# Designing a nanobody against a bacterial response regulator receiver

The target is a bacterial response regulator receiver protein, and the sequence used here may represent just one domain of it. The binding site spans several helices, the adjoining loops and a little strand, mixing hydrophobic side chains with charged ones.

Target sequence: MSRLLVVDDEANIRLLYSEELSDEGYSVETAATIAEAVEKLEQQAFDLAVLDIKLKNESGIELLQKIVKERHDMPVILCSAFSCYKDDFSAWLADSYVVKSGDMTELKEEIKRVLAKKAQRRAAGM

The binder is a 114-residue nanobody (VHH), with three binding loops, CDR1 to CDR3, on a supporting framework.

Starting design: QVQLVESGGGLVQAGGSLRLSCAASGSSVDRYYMGWYRQAPGKQRELVAAISRYGFTNYADSVKGRFTLSRDNAKNTVYLQMNSLKPEDTAVYYCNVFDENDYWGQGTQVTVSS

In silico complex, binder last:
């Protein structure tokens, strides 16, 4: 069972994503802030993180940069209500970028695709 | 600490192709987020293509569909295949890793003539 971390400052979004992704067969943990997300990353391993770019008083790109610099073995999908961040070079550090919509199909497909790539990298050894 | 050396630049006519190489030593390329940057005279250095540690790629709009970034872990090398080259692609090209210090090598010159 793949273990996901979802970081979003909106409680309704955390609940929705936790329920929808748990229904897909994932184990889901959530965090409302960068500090909470960092604490969870230090306590346990995750297979993938979904990060909202715009957090209340913070930026998910800041957390993304920290994950990359510390070389956590974990891919990251950025999720944002806005498409304009796709051309922000700091956002290119992520393994995928999904624009939020009422339909979670794209996010679910990207999680599956990114996890498959991670599994292929582990198996290939080449 | 990873060390990177760019190569493969040259003079080519518009519409032509070049393949740039970024050879790494001291560490494995797949442990880093890596990017290709370019700098034309009098302009700031810009990121044009990047590859994540898991092999996902992103491209600037100006090069999408023409440039392809790939990684060969056995050779510890990242490549930038540049097709359908335009005079606007003329620049010195550099590879670097995200958030290493501000050290930049000499790069490799790409010149596209009309």
């Amino acid at each position: 069972m793949s273990r996901l971390l979802v970081v979003d400052d909106e409680a309704n979004i955390r609940l929705l994503y936790s329920e929808e992704l748990s229904d897909e067969g994932y184990s889901v943990e959530t965090a409302a802030t960068i500090a909470e997300a960092v604490e969870k990353l230090e306590q346990q391993a995750f297979d993938l993180a979904v990060l909202d770019i715009k957090l209340k008083n913070e930026s998910g790109i800041e957390l993304l940069q920290k994950i990359v610099k510390e070389r956590h073995d974990m891919p990251v999908i950025l999720c944002s209500a806005f498409s304009c961040y796709k051309d922000d070079f700091s956002a290119w550090l992520a393994d995928s970028y999904v624009v939020k919509s009422g339909d979670m199909t794209e996010l679910k497909e990207e999680i599956k695709r990114v996890l498959a790539k991670k599994a292929q990298r582990r198996a290939a050894g080449m | 600490q990873v060390q990177l050396v760019e190569s493969g630049g040259g003079l080519v006519q518009a519409g032509g192709s070049l393949r740039l190489s970024c050879a790494a030593s001291g560490s494995s390329v797949d442990r880093y987020y890596m990017g290709w940057y370019r700098q034309a005279p009098g302009k700031q250095r810009e990121l044009v293509a990047a590859i994540s540690r898991y092999g996902f790629t992103n491209y600037a709009d100006s090069v999408k569909g023409r440039f392809t970034l790939s990684r060969d872990n056995a050779k510890n090398t990242v490549y930038l295949q540049m097709n359908s080259l335009k005079p606007e692609d003329t620049a010195v090209y550099y590879c670097n890793v995200f958030d290493e210090n501000d050290y930049w090598g000499q790069g490799t010159q790409v010149t596209v003539s009309s």

All structures and outcomes here are computed, with each verdict resting on a predicted interface score and not on a measured affinity. Residues are numbered sequentially along each chain, not by an antibody scheme. Each candidate makes one edit to the best design so far and is compared with it.

## 1. Ser52 to Gln

How does the starting design fare when its Ser52, in CDR2, becomes Gln?

Result: The candidate is inferior by the score, and Ser52 stays. Serine hydrogen-bonds to target Asp95, whereas the Gln version yields no reliable binding model. Glutamine can also donate hydrogen bonds, but may be too long for this spot.

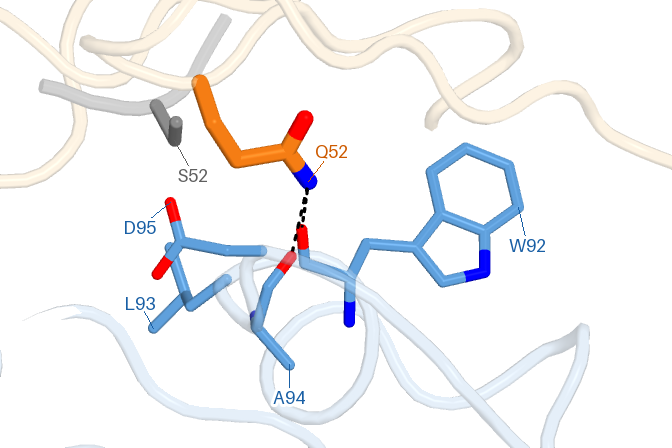
Binder Ser52 to Gln near target Trp92, Leu93, Ala94 and Asp95, with the old side chain gray, the new one orange and target residues blue, as in all close-ups. Dashes in these pictures mark polar contacts in a single prediction; the text goes by what most predictions agree on, which may be fewer bonds.

## 2. Tyr54 to Phe

What follows from changing binder Tyr54, in CDR2, to Phe?

Result: This edit is superior by the score and is carried forward. Tyrosine hydrogen-bonds to target Asp73 and rests against Pro75, Lys118 and Arg121. Phenylalanine gives up that bond but keeps the packing, extends it to target Asp73, Met74, Asp95 and Lys117, and gains a backbone hydrogen bond to Asp95. Without its hydroxyl, the ring seems to settle better among proline and the hydrocarbon stems of the basic residues.

Nearby contacts shift too. Binder Arg31 engages target His72, while binder Arg53 loses its bond to that residue and binder Tyr32 leaves target Arg71.

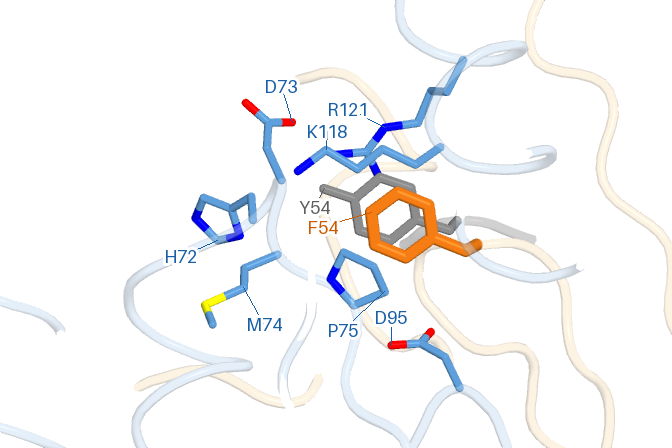
Binder Tyr54 to Phe, with target His72, Asp73, Pro75, Asp95, Lys118 and Arg121.

## 3. Asp99 to Leu

What happens when Leu replaces Asp99 in the binder's CDR3?

Result: The score rates the candidate far inferior, so Asp99 remains. Aspartate only grazes target Lys69, yet with leucine the complex cannot be modelled with confidence. So light a contact does not explain the drop, though aspartate might support the loop's shape.

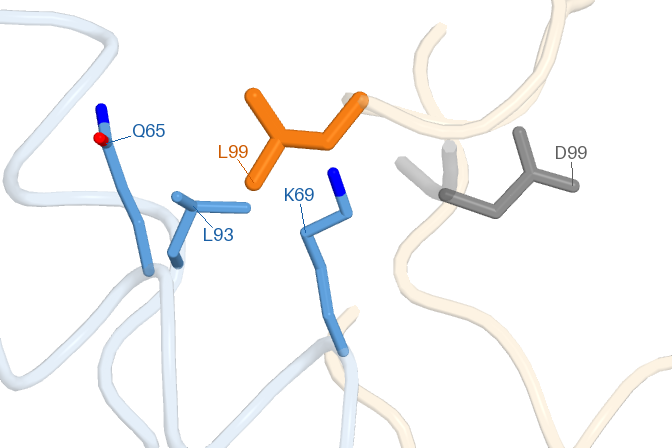
Binder Asp99 to Leu, near target Gln65, Lys69 and Leu93.

## 4. Phe56 to Met

How does Met compare with Phe at binder position 56, in CDR2?

Result: Met is far superior by the score and joins Phe54 in the best design so far. Phenylalanine lies against target Asp95, Arg113 and Val114, while methionine touches only Asp95. A shrinking footprint does not itself explain the gain. Possibly the slimmer, flexible side chain lets the loop sit more comfortably.

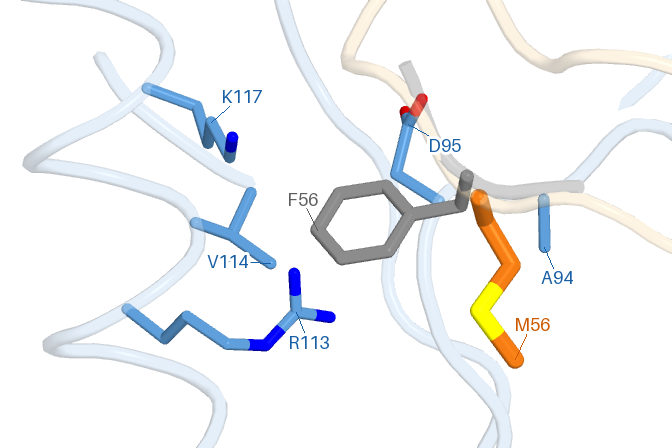
Binder Phe56 to Met, with target Ala94, Asp95, Arg113, Val114 and Lys117.

## 5. Tyr32 to Lys

Where does the design stand if its CDR1 residue Tyr32 becomes Lys?

Result: By the score it is inferior, and the edit is dropped. Tyrosine rests on target His72, but lysine finds no lasting partner. Binder Arg31 also leaves His72, pairing with target Asp73 while approaching the like-charged Arg121, and binder Asp30 loses its backbone bond to Arg121. Tyrosine may help hold this whole stretch in place.

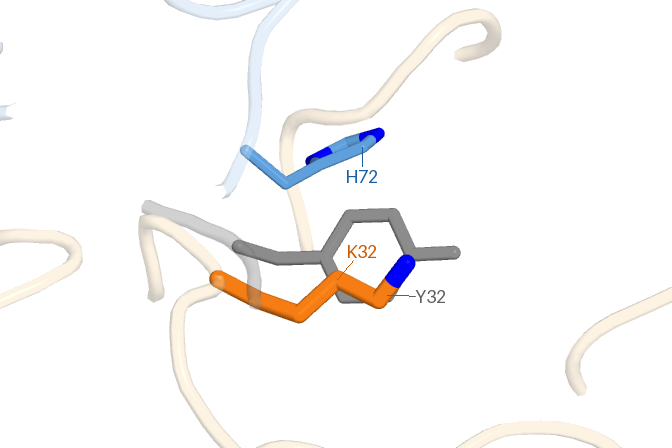
Binder Tyr32 to Lys, beside target His72.

## 6. Phe54 to Leu

What is the effect of Leu in place of Phe54 in the binder's CDR2?

Result: The outcome is far inferior by the score, and Phe54 is retained. The ring contacts target Asp73, Pro75, Asp95, Lys117, Lys118 and Arg121, while the Leu version has no trustworthy docked structure. Leucine is hydrophobic too, so the site probably needs the breadth of a flat ring.

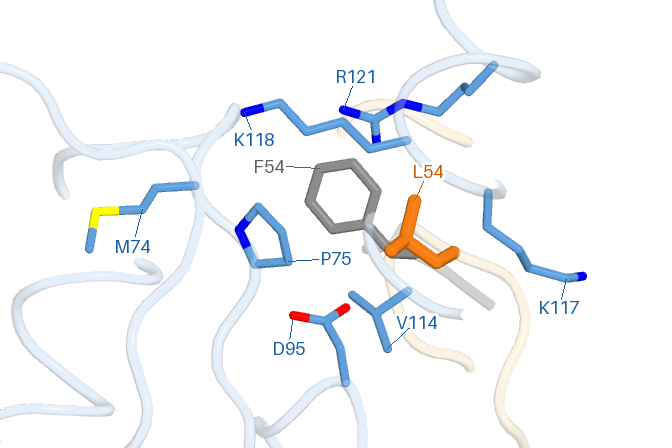
Binder Phe54 to Leu, with target Met74, Pro75, Asp95, Lys117, Lys118 and Arg121.

## 7. Arg31 to Asp

How does the score respond when binder Arg31, in CDR1, becomes Asp?

Result: It marks the candidate as far inferior, leaving Arg31 in place. Arginine packs against target His72 and bonds to it through the backbone. Aspartate keeps the backbone bond and adds a salt bridge to target Arg121, but loses the packing. The new charge pair apparently cannot replace what the long side chain provides.

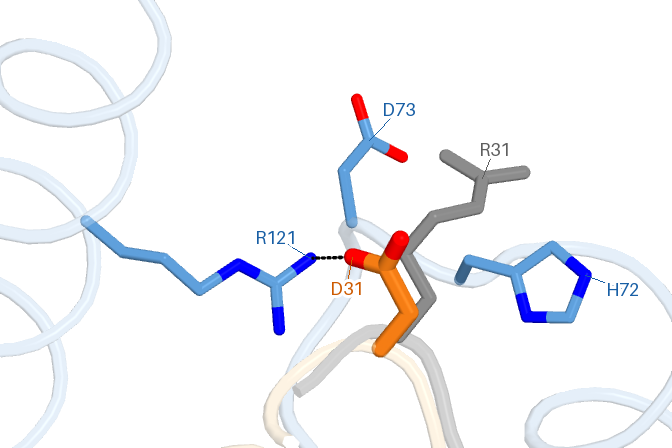
Binder Arg31 to Asp, with target His72, Asp73 and Arg121.

## 8. Asn58 to Asp

What comes of exchanging Asn58 for Asp in the binder's CDR2?

Result: Asp is far inferior by the score and is not adopted. Asparagine lies against target Trp92, and with aspartate the binder's placement becomes uncertain. The two have nearly the same shape, which suggests that a negative charge is unwelcome beside this tryptophan.

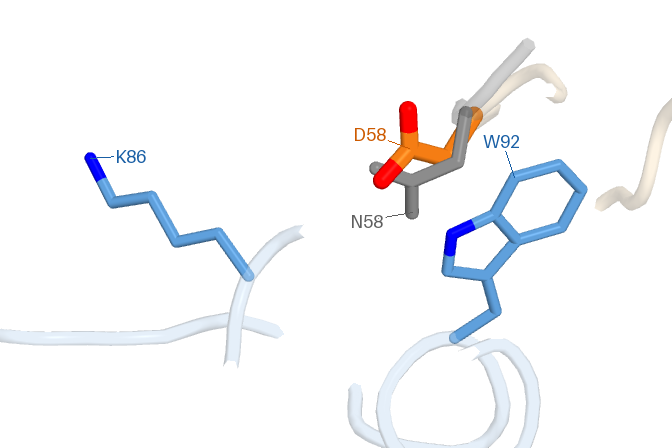
Binder Asn58 to Asp, near target Lys86 and Trp92.

## 9. Phe54 to Tyr

With Met56 now present, how does the binder fare if Phe54 returns to Tyr?

Result: The reversal is far inferior by the score, so Phe54 stays. Phenylalanine's broad contact around target Pro75, Lys118 and Arg121 gives way to a complex with no dependable model. This supports the inference that the hydroxyl fits poorly. Tyrosine did dock alongside binder Phe56, so its cost may depend on its neighbours.

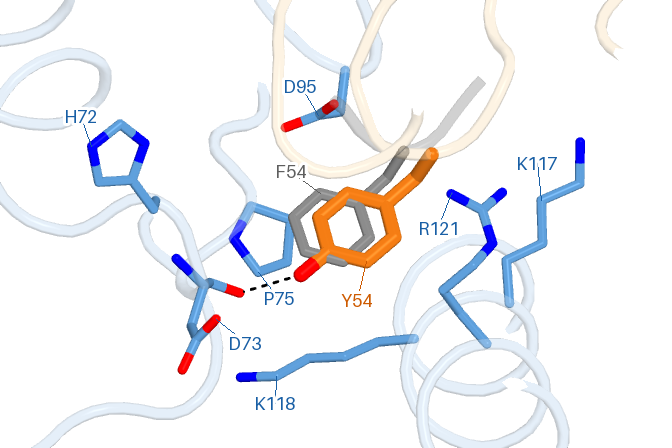
Binder Phe54 to Tyr, with target Asp73, Pro75, Asp95, Lys117, Lys118 and Arg121.

## 10. Arg31 to Ile

How does Ile perform in place of the binder's Arg31, in CDR1?

Result: Far inferior by the score, this candidate is set aside. Isoleucine makes no persistent target contact, losing both the packing and the backbone bond to target His72. Binder Asp30 releases target Arg121, and binder Ala50 meets target Trp92 as binder Tyr33 leaves it. Binder Arg71 also nears the like-charged target Arg121. Both replacements at position 31 are shorter than arginine and lack its positive charge, and either difference could matter.

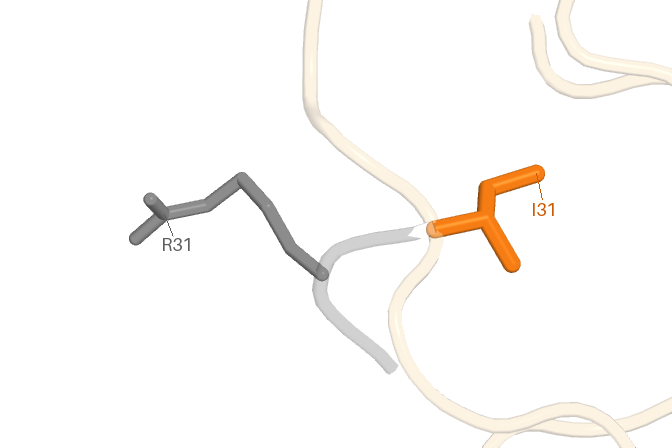
Binder Arg31 to Ile, with the old binder laid onto the new pose and no target residue close enough to be drawn.

## 11. Phe98 to Glu

What does changing Phe98 to Glu in the binder's CDR3 do?

Result: It makes the design inferior by the score, and Phe98 is kept. The ring covers target Gln65, Val68, Lys69 and Leu93, whereas glutamate merely brushes Leu93. Despite the lysine, this patch seems to favor a nonpolar surface over an opposite charge.

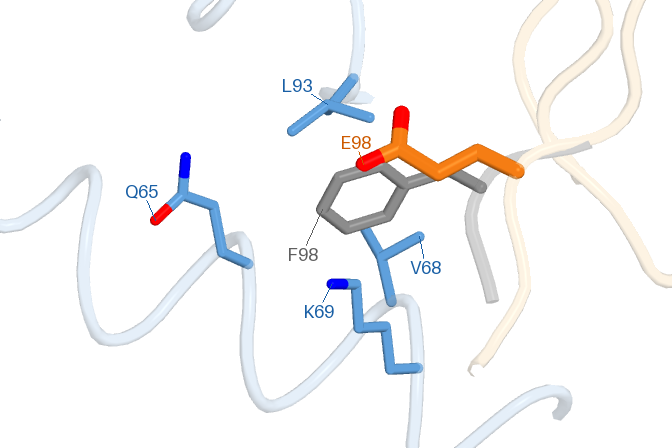
Binder Phe98 to Glu, with target Gln65, Val68, Lys69 and Leu93.

## 12. Tyr59 to Met

How does the design compare once its Tyr59, in CDR2, becomes Met?

Result: The score places it as far inferior, and Tyr59 remains. Both side chains only skim target Trp92, so the contacts leave the result unexplained. Tyrosine may serve the nanobody's own structure.

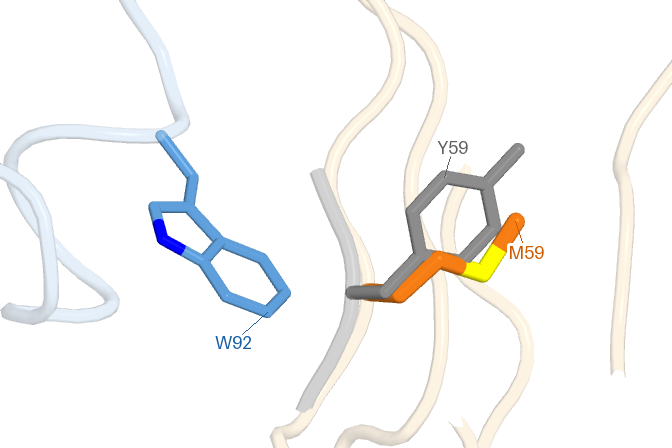
Binder Tyr59 to Met, near target Trp92.

## 13. Glu100 to Ser

What is the outcome when Ser replaces binder Glu100, in CDR3?

Result: The candidate is inferior by the score, so Glu100 stays. Glutamate sits near the like-charged target Glu70, while serine has no consistent target contact. Removing an apparent repulsion might be expected to help, and the contacts do not show why it fails to.

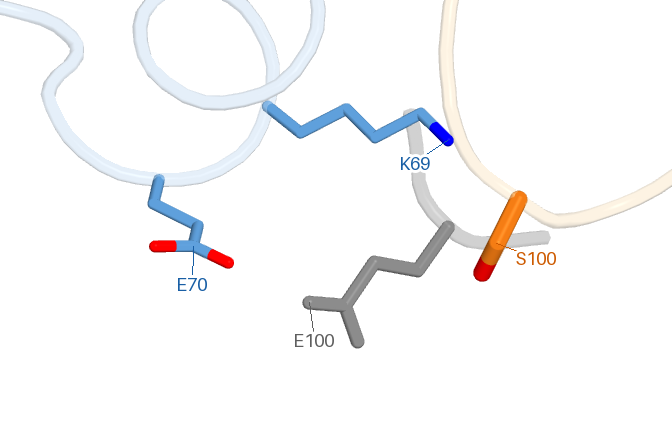
Binder Glu100 to Ser, near target Lys69 and Glu70.

## 14. Tyr33 to Arg

How does Arg fare at the binder's CDR1 position 33, in place of Tyr?

Result: Arg proves far inferior by the score and is discarded. Tyrosine packs against target Trp92 and Leu93, but with arginine no convincing complex emerges. Burying a charge against this hydrophobic patch is probably costly.

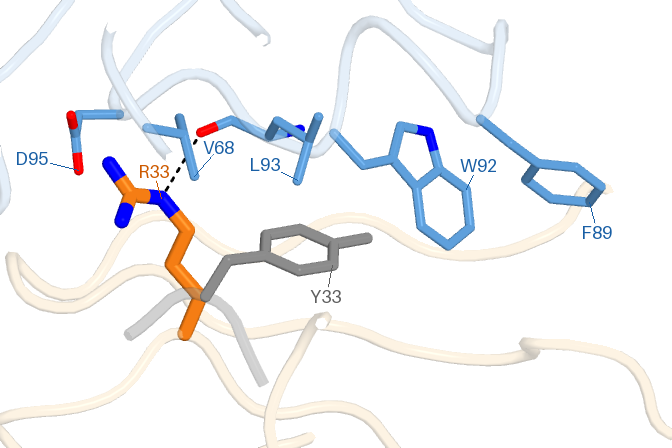
Binder Tyr33 to Arg, with target Val68, Phe89, Trp92, Leu93 and Asp95.

## 15. Asp30 to His

What happens if binder Asp30, in CDR1, becomes His?

Result: The edit is inferior by the score, and Asp30 is retained. Both residues pack against target Arg121 and bond to it through the backbone. Histidine adds another hydrogen bond there and reaches target Met126, as does binder Asn73. These gains do not account for the decline, though losing a negative charge near arginine might.

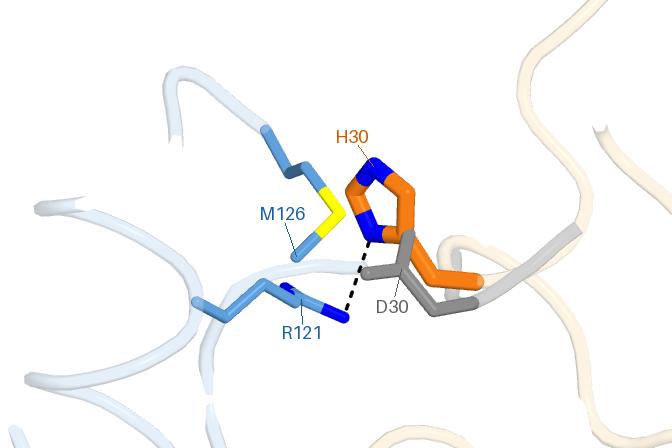
Binder Asp30 to His, with target Arg121 and Met126.

## 16. Tyr32 to Phe

What follows when the binder's Tyr32, in CDR1, becomes Phe?

Result: By the score the candidate is far inferior, so Tyr32 stays. Either ring rests on target His72, and the contacts reveal no cause. Phe and Lys both lack tyrosine's hydroxyl, which may have a role not visible at the interface.

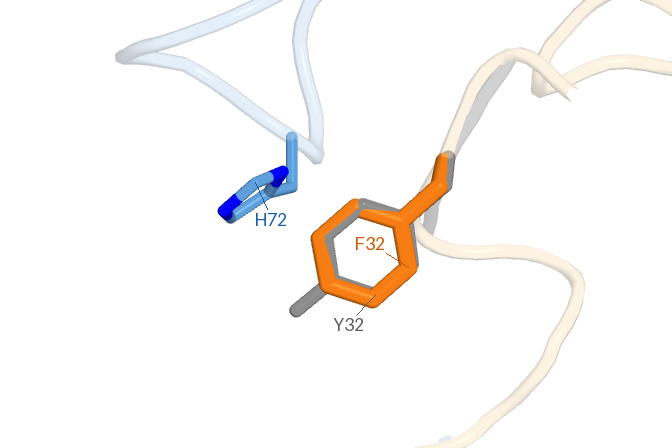
Binder Tyr32 to Phe, beside target His72.

## 17. Tyr33 to Phe

What follows when the binder's Tyr33, in CDR1, becomes Phe?

Result: By the score the candidate is superior, and it becomes the best design so far. Phenylalanine preserves the packing on target Trp92 and Leu93, and binder Ala50 now touches Trp92 as well. Together with the Arg outcome, this suggests that the patch prefers a nonpolar ring.

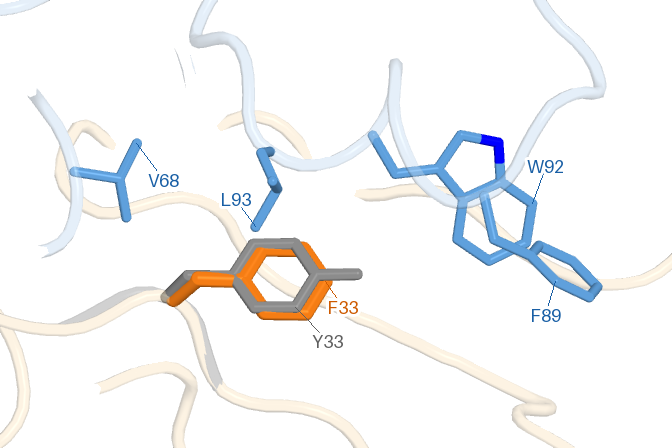
Binder Tyr33 to Phe, with target Val68, Phe89, Trp92 and Leu93.

## 18. Ser52 to Lys

How does Lys compare with Ser at binder position 52, in CDR2?

Result: Lys is inferior by the score and is not carried forward. It still touches target Asp95, but trades serine's hydrogen bond there for backbone bonding and packing at target Ala94. Binder Phe54 loses its own backbone bond to Asp95, although binder Arg53, Phe54 and Met56 gain contacts with target Arg121, Met74 and Lys117, respectively. As with Gln, a longer side chain seems to disturb the fit around Asp95.

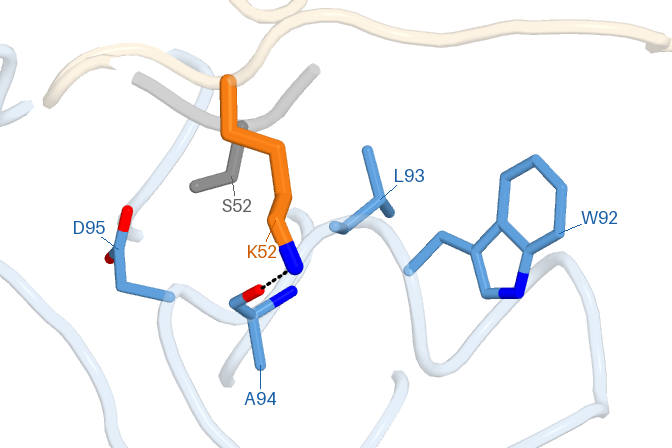
Binder Ser52 to Lys, with target Trp92, Leu93, Ala94 and Asp95.

## The best design overall

Candidate 17 is the best design, combining Tyr54 to Phe, Phe56 to Met and Tyr33 to Phe. It is far superior to the starting design by the score, and its interface is predicted with confidence.

Final design: QVQLVESGGGLVQAGGSLRLSCAASGSSVDRYFMGWYRQAPGKQRELVAAISRFGMTNYADSVKGRFTLSRDNAKNTVYLQMNSLKPEDTAVYYCNVFDENDYWGQGTQVTVSS

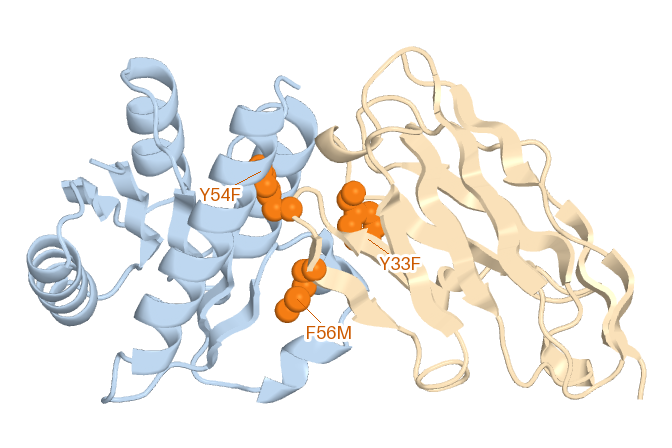
The final complex, with the target pale blue, the binder pale orange and the side chains that differ from the start as orange spheres.

## What this target wants from a binder

The predictions favor phenylalanine rings in three places: binder position 33 against target Trp92 and Leu93, position 54 among target Pro75, Lys117, Lys118 and Arg121, and position 98 over target Val68, Lys69 and Leu93. Binder Leu47, Ala50 and a neutral Asn58 add to the cover on target Trp92.

Around target Asp95, they favor a small hydrogen-bonding Ser at binder position 52 and a flexible Met at 56. Binder Arg53 forms a salt bridge with Asp95 in the final model, though no edit tests it. In CDR1, they favor keeping Asp30 at target Arg121, and Arg31 and Tyr32 at target His72.

The predictions argue against charged side chains at binder positions 33, 58 and 98, longer ones at 52, and Leu or Tyr at 54. Removing a tyrosine hydroxyl helps at 33 and 54 but hurts at 32. Binder Tyr59, Asp99 and Glu100 also fare better than their replacements despite slight or seemingly unfavorable contacts, so contacts alone are an incomplete guide to predicted binding.